The site on this target posed a mixed chemical problem. The target is a DUF2442 domain-containing protein from Chitinophagaceae, and the binder is a nanobody, which has to cover greasy side chains and satisfy charged ones within the same small patch.

Target sequence: MQFPKIISVEALQKYKLNLLFSDGTEGVYDVEDIAGKGVFKIWDVDENFFKVFINRESGAISWPGEIDIDTINAYCTIKKISPENCFQKQVKYAADQ

Starting binder sequence: QVQLQESGGGLEQPGGSLRLSCATSGVTFSNVLFGWYRQAPGKQRELVATFFDGGFTWYADFVEGRFTISRDNAKNTVYLQMNGLRPEDTAVYYCHARDVSLPVSERKHYWGQGTQVTVSS

Co-folded model of the target and the binder:
Amino acid sequence: MQFPKIISVEALQKYKLNLLFSDGTEGVYDVEDIAGKGVFKIWDVDENFFKVFINRESGAISWPGEIDIDTINAYCTIKKISPENCFQKQVKYAADQ
Amino acid sequence: QVQLQESGGGLEQPGGSLRLSCATSGVTFSNVLFGWYRQAPGKQRELVATFFDGGFTWYADFVEGRFTISRDNAKNTVYLQMNGLRPEDTAVYYCHARDVSLPVSERKHYWGQGTQVTVSS
């Protein structure tokens, strides 16, 4: 059984994303803590934060300019699963491949 | 107008099999997340399996490889093949759909009326 795939992303407002995964998990992922840092400074220019999309090749949550964030951490945050337990679940799915 | 109708439930022995069907209308199968949920008496409704366009499927851990979700586009029907049935699988099973092509503010949850599955103890 594979780790759930992200199937929908929508920017609701800065810096909140609605995410939907293939297991029906849906929620708001807030990325304010990394906004304005490093490559993520682009989110504050024009309406770039709202240009989020799913990269079909990598399955990552992405913005133009090869900027992305990890879907596993997003999933764990929405599920309210501790990093330790969420990482163990990821290892289990990878071993079943 | 989206409509979902389940069928195929019934009474079965432990280890037996059932095939649930969900007839759909008003649904374009691309960009729709289909799911089977179940609800046992006194328990919360729980997700059993999902199917999304592109062949993405997901199963709850309790399925343990016993169930298979599939879709027949020609018949506008989503199936749940249930093998190795156990008494704890006894529940009302619901078909569910979400059209993810819509903006989040416009998405609705569509539910069938449910079909009873009973596995004797």

Residues are numbered sequentially along each chain, not by an antibody scheme. On the target, Ile7 and Leu20 offer greasy surface, Glu10, Asp23 and Glu26 carry negative charge, Lys5 carries positive charge, and Ser8, Asn18 and Ser22 are polar. In the starting model, binder Leu33 (CDR1), Phe52 and Phe56 (CDR2) and Val100 (CDR3) covered the greasy part. Binder Trp58 lay against target Pro4 and Asp23, while the side chain of binder Thr50 hydrogen-bonded to the backbone of target Ser22. In CDR3, binder Arg98 and Arg107 formed salt bridges with target Glu26, and the backbone of binder Val104 hydrogen-bonded to target Glu10.

All structures and outcomes here were computed by a prediction model, not measured, and real binding may differ.

Trial 1: Val100Ile

This replacement was in CDR3. After Val100Ile, the affinity for the target was predicted to be about the same, so the best design so far stayed as it was. Val100 had rested on target Leu20; Ile100 reached both Ile7 and Leu20, but binder Leu33 lost its own contact with Leu20. The slightly larger greasy side chain may simply have taken over surface that Leu33 had covered.

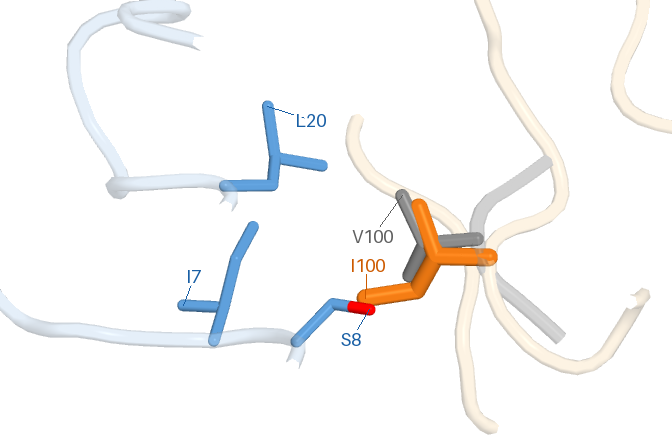
Close-up of Val100Ile near target Ile7, Ser8 and Leu20, with the old side chain in gray, the new one in orange and the target's residues in blue. The close-ups each come from a single predicted structure, whose polar contacts are dashed; the text follows the consensus of the predictions, so the two can differ.

Trial 2: Val32Thr and Trp58Tyr

These replacements fell in CDR1 and CDR2. Versus the best design so far, Val32Thr with Trp58Tyr was predicted to bind worse, and neither was kept. Val32 had made no steady contact with the target, whereas Trp58 had covered target Pro4 and Asp23. The model could not place the variant reliably, so its new contacts could not be read. The loss stayed unexplained, and it could not be assigned to either replacement.

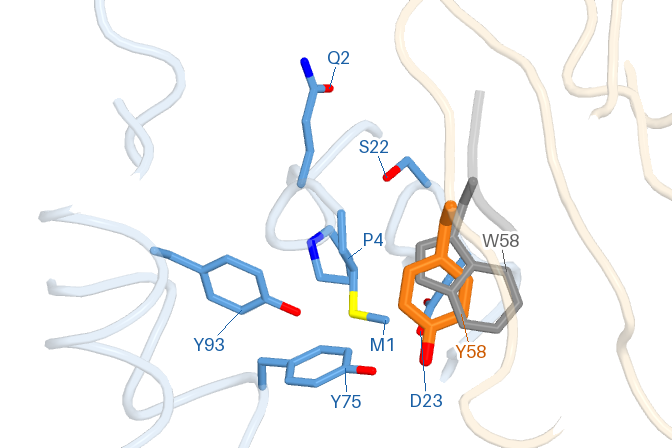
Close-up of Trp58Tyr near target Gln2, Pro4, Ser22 and Asp23.

Trial 3: Gly55Asp and Phe56Met

Both replacements were in CDR2. According to the prediction, Gly55Asp with Phe56Met made the binder better at holding the target, and the pair was carried forward. Neither Gly55 nor Asp55 touched the target steadily. Met56 kept Phe56's contacts with target Lys5 and Ile7. Nearby, binder Trp58 gained target Ser22, while Leu33 lost Leu20 and Thr50 lost its packing against Asp23. Methionine is greasy without being aromatic, which may have suited this spot, but the trial did not separate the two changes.

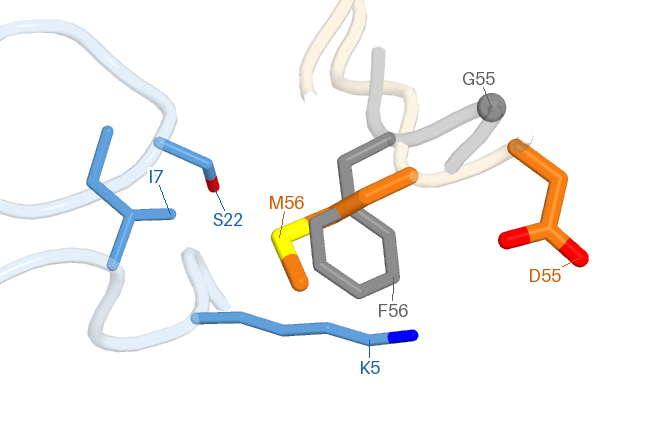
Close-up of Phe56Met and Gly55Asp near target Lys5, Ile7 and Ser22.

Trial 4: Phe52Met and Asp53His

Two neighbors in CDR2 changed here. Predicted affinity for the Phe52Met and Asp53His variant went down by a large margin, and the best design so far was retained. Phe52 had lain against target Ile7, while Asp53 had no steady contact. No trustworthy placement emerged for the variant. Losing the aromatic ring over Ile7 may have contributed, though the change from acidic Asp53 to histidine could not be ruled out.

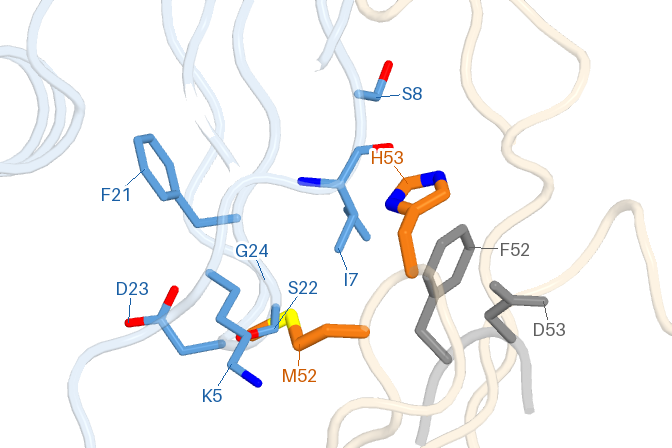
Close-up of Phe52Met and Asp53His, with the variant laid onto the earlier design's pose, near target Ile7, Phe21, Ser22 and Asp23.

Trial 5: Phe52Met and Val104Arg

Here one replacement was in CDR2 and the other in CDR3. After Phe52Met with Val104Arg, the affinity for the target was predicted to be far lower, and both were dropped. Val104 had packed against target Glu10 and Asn18 and hydrogen-bonded to Glu10 through its backbone; Phe52 had covered Ile7. The model gave no dependable view of the replacements. Arginine's charge is opposite to that of Glu10, but its much greater length may not have fitted where valine had been. Met52 was present too, so the blame remained shared.

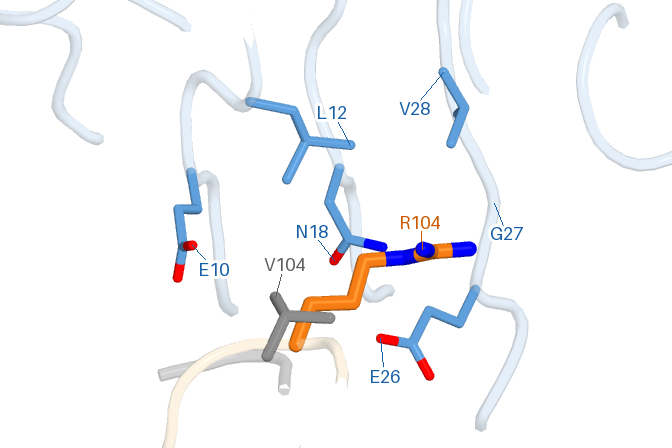
Close-up of Val104Arg, with the variant laid onto the earlier design's pose, near target Glu10, Asn18 and Glu26.

Trial 6: Met56Phe and Val104Ile

This trial restored the starting residue at position 56 and enlarged the side chain at 104. Versus the best design so far, Met56Phe with Val104Ile was predicted to bind worse, and neither was carried forward. Phe56 kept target Lys5 but lost Ile7. Ile104 retained every contact of Val104, including the backbone hydrogen bond to Glu10. The lost greasy contact at 56 is a plausible cause, but the extra bulk at 104 was not tested separately.

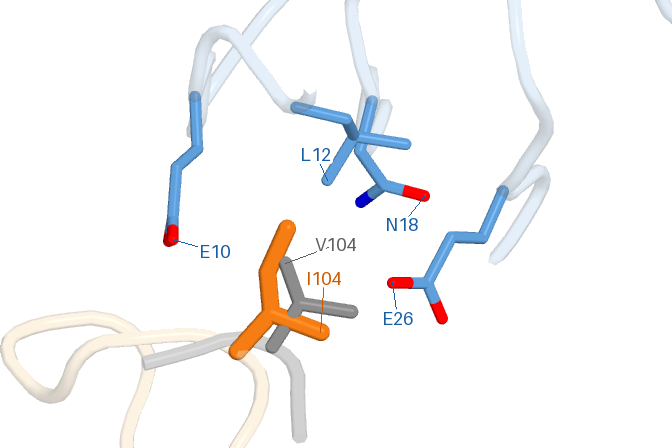
Close-up of Val104Ile near target Glu10, Leu12, Asn18 and Glu26.

Trial 7: Arg107Thr

This was a single replacement in CDR3. According to the prediction, Arg107Thr made the binder worse at holding the target, so Arg107 stayed. It had hydrogen-bonded to target Ser8 and formed a salt bridge with target Glu26. Thr107 made no steady contact with the target. Threonine is shorter and uncharged, so it could not replace the salt bridge, which probably accounts for the loss.

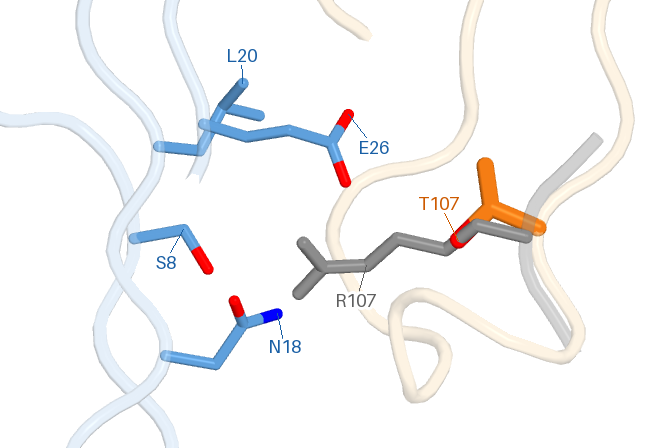
Close-up of Arg107Thr near target Ser8, Asn18, Leu20 and Glu26.

Trial 8: Asn31Arg and Phe52Tyr

These replacements were in CDR1 and CDR2. Predicted affinity for the Asn31Arg and Phe52Tyr variant went down, and the best design so far remained in place. Position 31 had no steady target contact before or after. Tyr52 still lay against target Ile7, but binder Trp58 lost its contact with target Ser22. Tyrosine keeps the ring but adds a polar hydroxyl, which may be less welcome beside greasy Ile7; Arg31 could also have played a part.

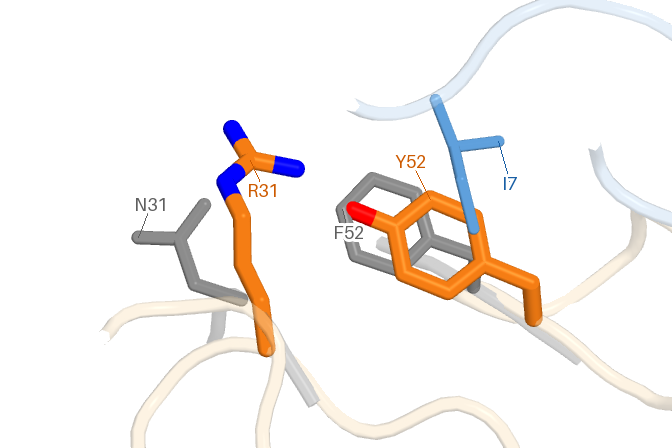
Close-up of Phe52Tyr and Asn31Arg near target Ile7.

Trial 9: Val100Ile

The replacement from the first trial was made again, now with Asp55 and Met56 in place. After Val100Ile, the affinity for the target was predicted to be about the same, and valine was kept. Val100 had covered target Leu20; Ile100 covered Ile7 as well. The extra greasy contact brought no clear predicted gain, perhaps because the two side chains differ so little in size.

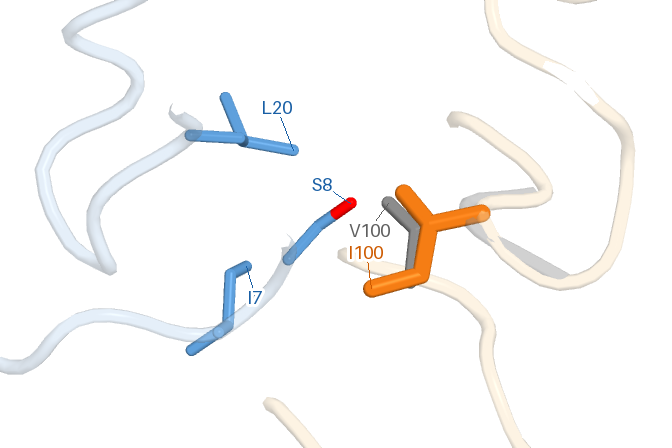
Close-up of Val100Ile near target Ile7, Ser8 and Leu20.

Trial 10: Met56Ile

This single replacement returned to position 56 in CDR2. Versus the best design so far, Met56Ile was predicted to bind better, and Ile56 was carried forward. Both side chains covered target Lys5 and Ile7, and the only listed loss was binder Asp61's contact with target Met1. The contacts therefore did not explain the gain. Isoleucine is also greasy but more compact, which may suit the spot.

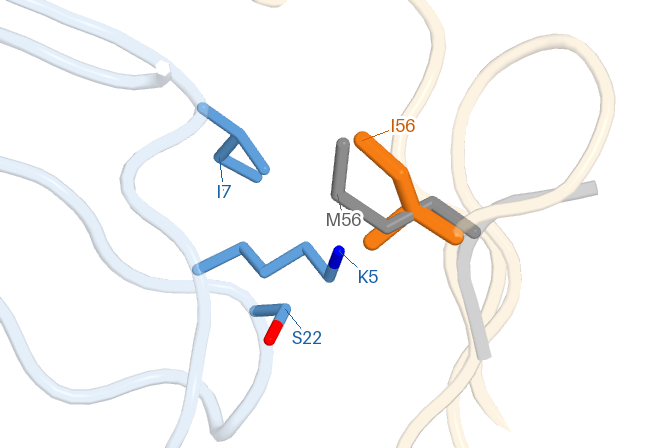
Close-up of Met56Ile near target Lys5, Ile7 and Ser22.

Trial 11: Phe52His and Ile56Phe

Two CDR2 positions facing target Ile7 changed together. According to the prediction, Phe52His with Ile56Phe made the binder far worse at holding the target, and both were set aside. Phe52 had covered Ile7, and Ile56 had covered Lys5 and Ile7. The variant's own contacts were too uncertain to interpret. Histidine is more polar than phenylalanine and may be a poor partner for Ile7, but the change at 56 was not isolated.

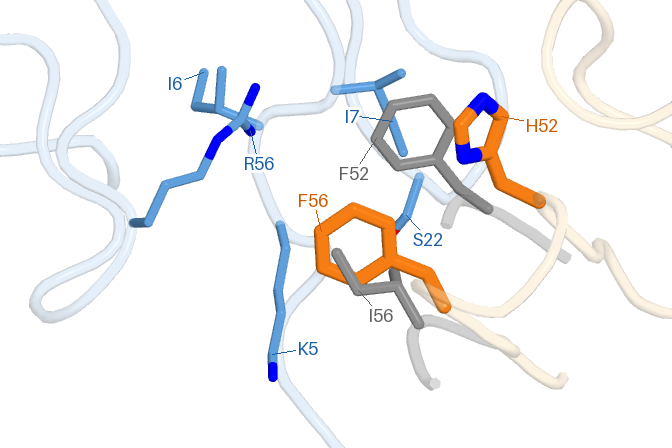
Close-up of Ile56Phe and Phe52His near target Lys5, Ile7, Ser22 and Arg56.

Trial 12: Leu33Gly

This single replacement was in CDR1. Predicted affinity for the Leu33Gly variant went down sharply, and Leu33 was retained. Leu33 had lain against target Ile7. Glycine has no side chain with which to cover that greasy surface, the likeliest reason for the drop, although the model could not settle how the variant would sit.

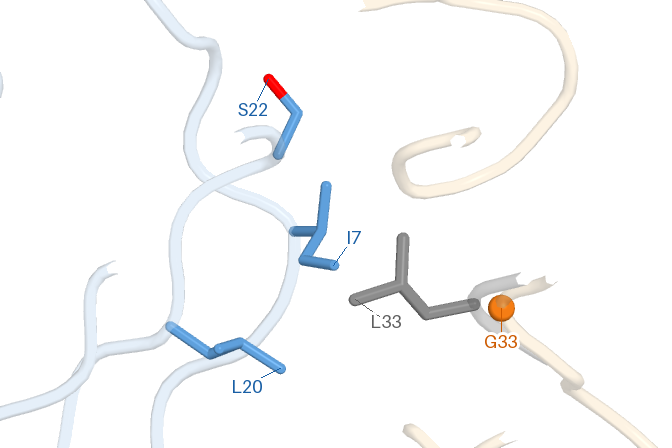
Close-up of Leu33Gly, with the variant laid onto the earlier design's pose, near target Ile7, Leu20 and Ser22.

Trial 13: Ile56Leu and Val104Tyr

One replacement was in CDR2, the other in CDR3. After Ile56Leu with Val104Tyr, the affinity for the target was predicted to be lower, and neither was kept. Leu56 still touched target Lys5 but exchanged Ile7 for Ser22. Tyr104 kept the backbone hydrogen bond to Glu10 and packed against Asn18 and Glu26 instead of Glu10 and Asn18. Binder Arg107 gained a salt bridge with target Glu26, which evidently did not compensate. Trading greasy Ile7 for polar Ser22 may have hurt, but tyrosine's bulk at 104 was an equally open explanation.

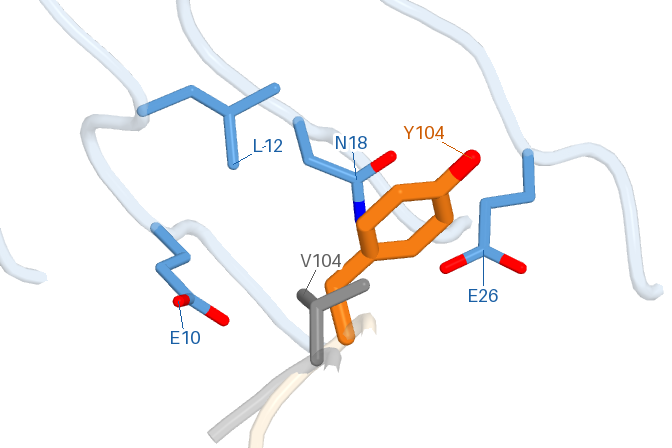
Close-up of Val104Tyr near target Glu10, Leu12, Asn18 and Glu26.

Trial 14: Thr57Tyr and Arg98Glu

These replacements were in CDR2 and CDR3. Versus the best design so far, Thr57Tyr with Arg98Glu was predicted to bind about equally well, so the earlier residues stayed. Position 57 made only marginal contact with target Gln2 in either form. Arg98 had formed a salt bridge with target Glu26, whereas Glu98 placed a like charge near it. Binder Arg107 gained a salt bridge with Glu26, which may have offset that repulsion.

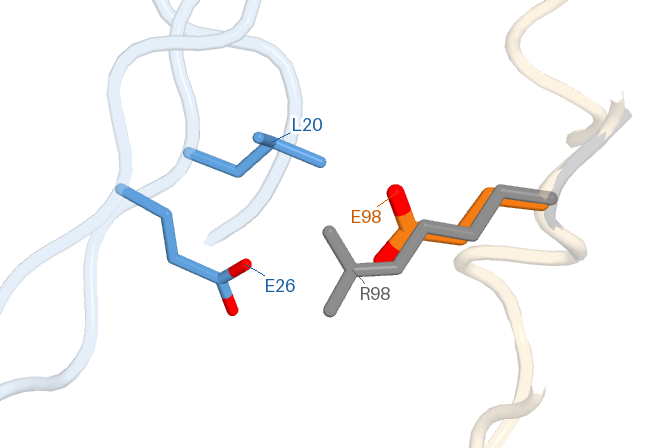
Close-up of Arg98Glu near target Leu20 and Glu26.

Trial 15: Val100Ile

The same CDR3 replacement was tried with Ile56 now present. According to the prediction, Val100Ile made the binder no better or worse, within a small margin, at holding the target, and valine stayed. Val100 had only grazed target Ile7, Ser8 and Leu20; Ile100 lay more firmly against Ile7. Both residues are greasy and close in size, which fits the near-tie.

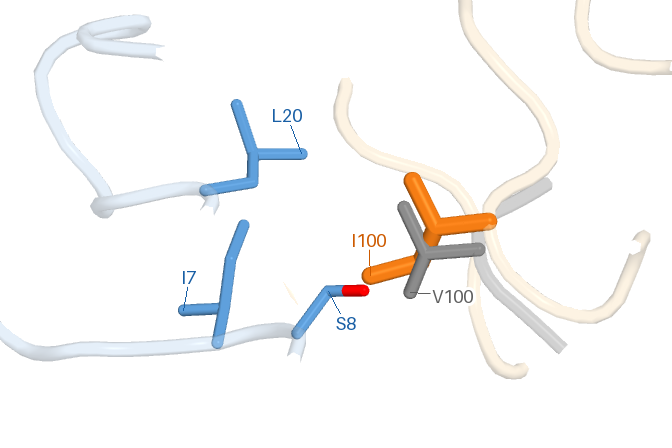
Close-up of Val100Ile near target Ile7, Ser8 and Leu20.

Trial 16: Leu33Ala and Pro103Leu

This trial paired a CDR1 replacement with one in CDR3. Predicted affinity for the Leu33Ala and Pro103Leu variant went down by a wide margin, and the best design so far was unchanged. Leu33 had covered target Ile7, while Pro103 had made only a faint contact with Glu10. The variant's placement was unreliable. Alanine's small side chain probably left Ile7 poorly covered, though Pro103Leu may have added to the damage.

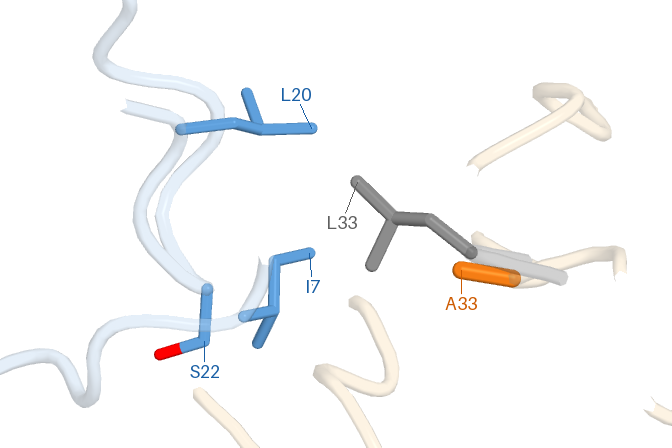
Close-up of Leu33Ala, with the variant laid onto the earlier design's pose, near target Ile7, Leu20 and Ser22.

Trial 17: Trp58Tyr and Arg98Leu

These replacements were in CDR2 and CDR3. After Trp58Tyr with Arg98Leu, the affinity for the target was predicted to be higher, and both were carried forward. Trp58 had touched target Ser22 and Asp23; Tyr58 touched those plus Gln2 and Pro4. Leu98 gave up Arg98's salt bridge with Glu26 and covered Leu20 instead. Binder Leu33 also gained Leu20, and Arg107 gained a salt bridge with Glu26. A greasy side chain facing Leu20 may have been worth more than a second positive charge near Glu26, but Tyr58 could equally have driven the gain.

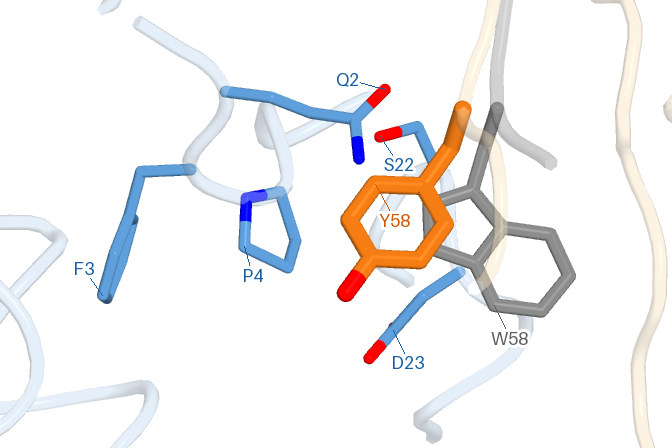
Close-up of Trp58Tyr near target Gln2, Phe3, Pro4, Ser22 and Asp23.

Trial 18: Leu33Phe and Phe52Pro

The last pair changed two residues that lay against target Ile7. Versus the best design so far, Leu33Phe with Phe52Pro was predicted to bind far worse, and neither was kept. Phe33 covered Ile7, Leu20 and Ser22, and Pro52 touched Ile7 and Ser22. Elsewhere, however, binder Tyr58 lost Gln2, and both Leu98 and Val100 lost Leu20. The larger Phe33 may have crowded its neighbors, although the loss of the ring at 52 could not be separated from it.

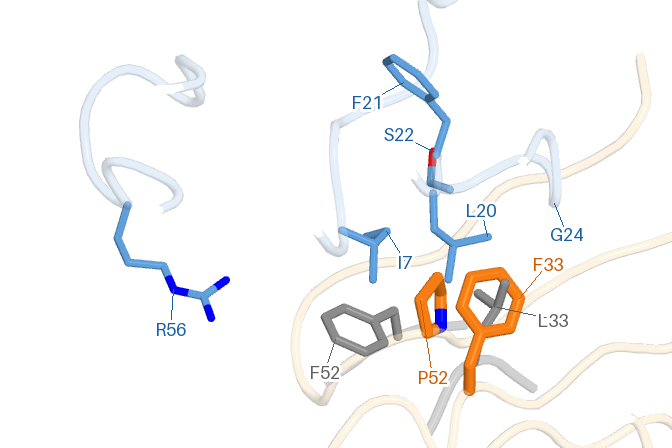
Close-up of Leu33Phe and Phe52Pro near target Ile7, Leu20, Phe21 and Ser22.

The overall best

The overall best was the design from trial 17. It differed from the start by Gly55Asp, Phe56Ile, Trp58Tyr and Arg98Leu, and was predicted to bind far better, with moderate confidence in its modelled interface.

Final binder sequence: QVQLQESGGGLEQPGGSLRLSCATSGVTFSNVLFGWYRQAPGKQRELVATFFDGDITYYADFVEGRFTISRDNAKNTVYLQMNGLRPEDTAVYYCHALDVSLPVSERKHYWGQGTQVTVSS

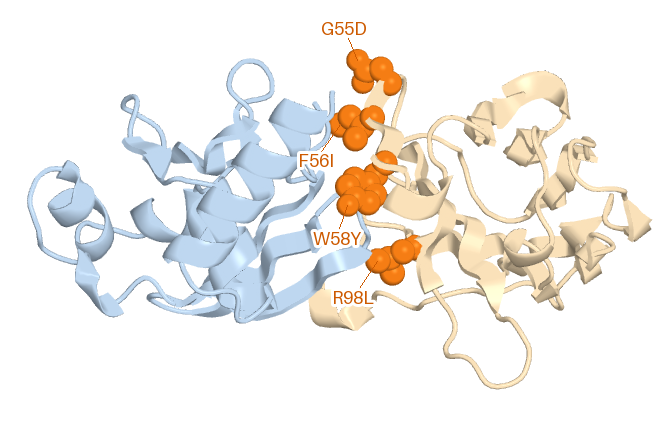
The whole final complex, with the target in pale blue, the binder in pale orange and the side chains that differ from the start as orange spheres.

What this target wants from a binder

The predictions favored a greasy center over target Ile7 and Leu20. Leucine was preferred at binder position 33: glycine alone was far worse, and alanine and phenylalanine also failed, though in pairs. Phenylalanine was preferred at 52, where methionine, histidine, tyrosine and proline all accompanied losses, always alongside another replacement. At 56, isoleucine beat methionine directly, while phenylalanine and leucine appeared only in losing pairs. Position 100 accepted valine or isoleucine equally.

Around that center, the predictions favored keeping Arg107 for target Ser8 and Glu26. A second positive charge at 98 seemed dispensable, and leucine there belonged to a winning pair. Tyrosine at 58 was in one losing pair and one winning pair, so its value may depend on its partners. Valine at 104 was the safest choice, since arginine, isoleucine and tyrosine all came with losses, though never alone. Thr50 and Tyr59, whose backbone hydrogen-bonded to target Gln2 in the final model, were never varied, so their importance remained untested. The predictions advised most strongly against shrinking Leu33, and they also disfavored removing the charge at 107 and, less certainly, giving up the phenylalanine at 52.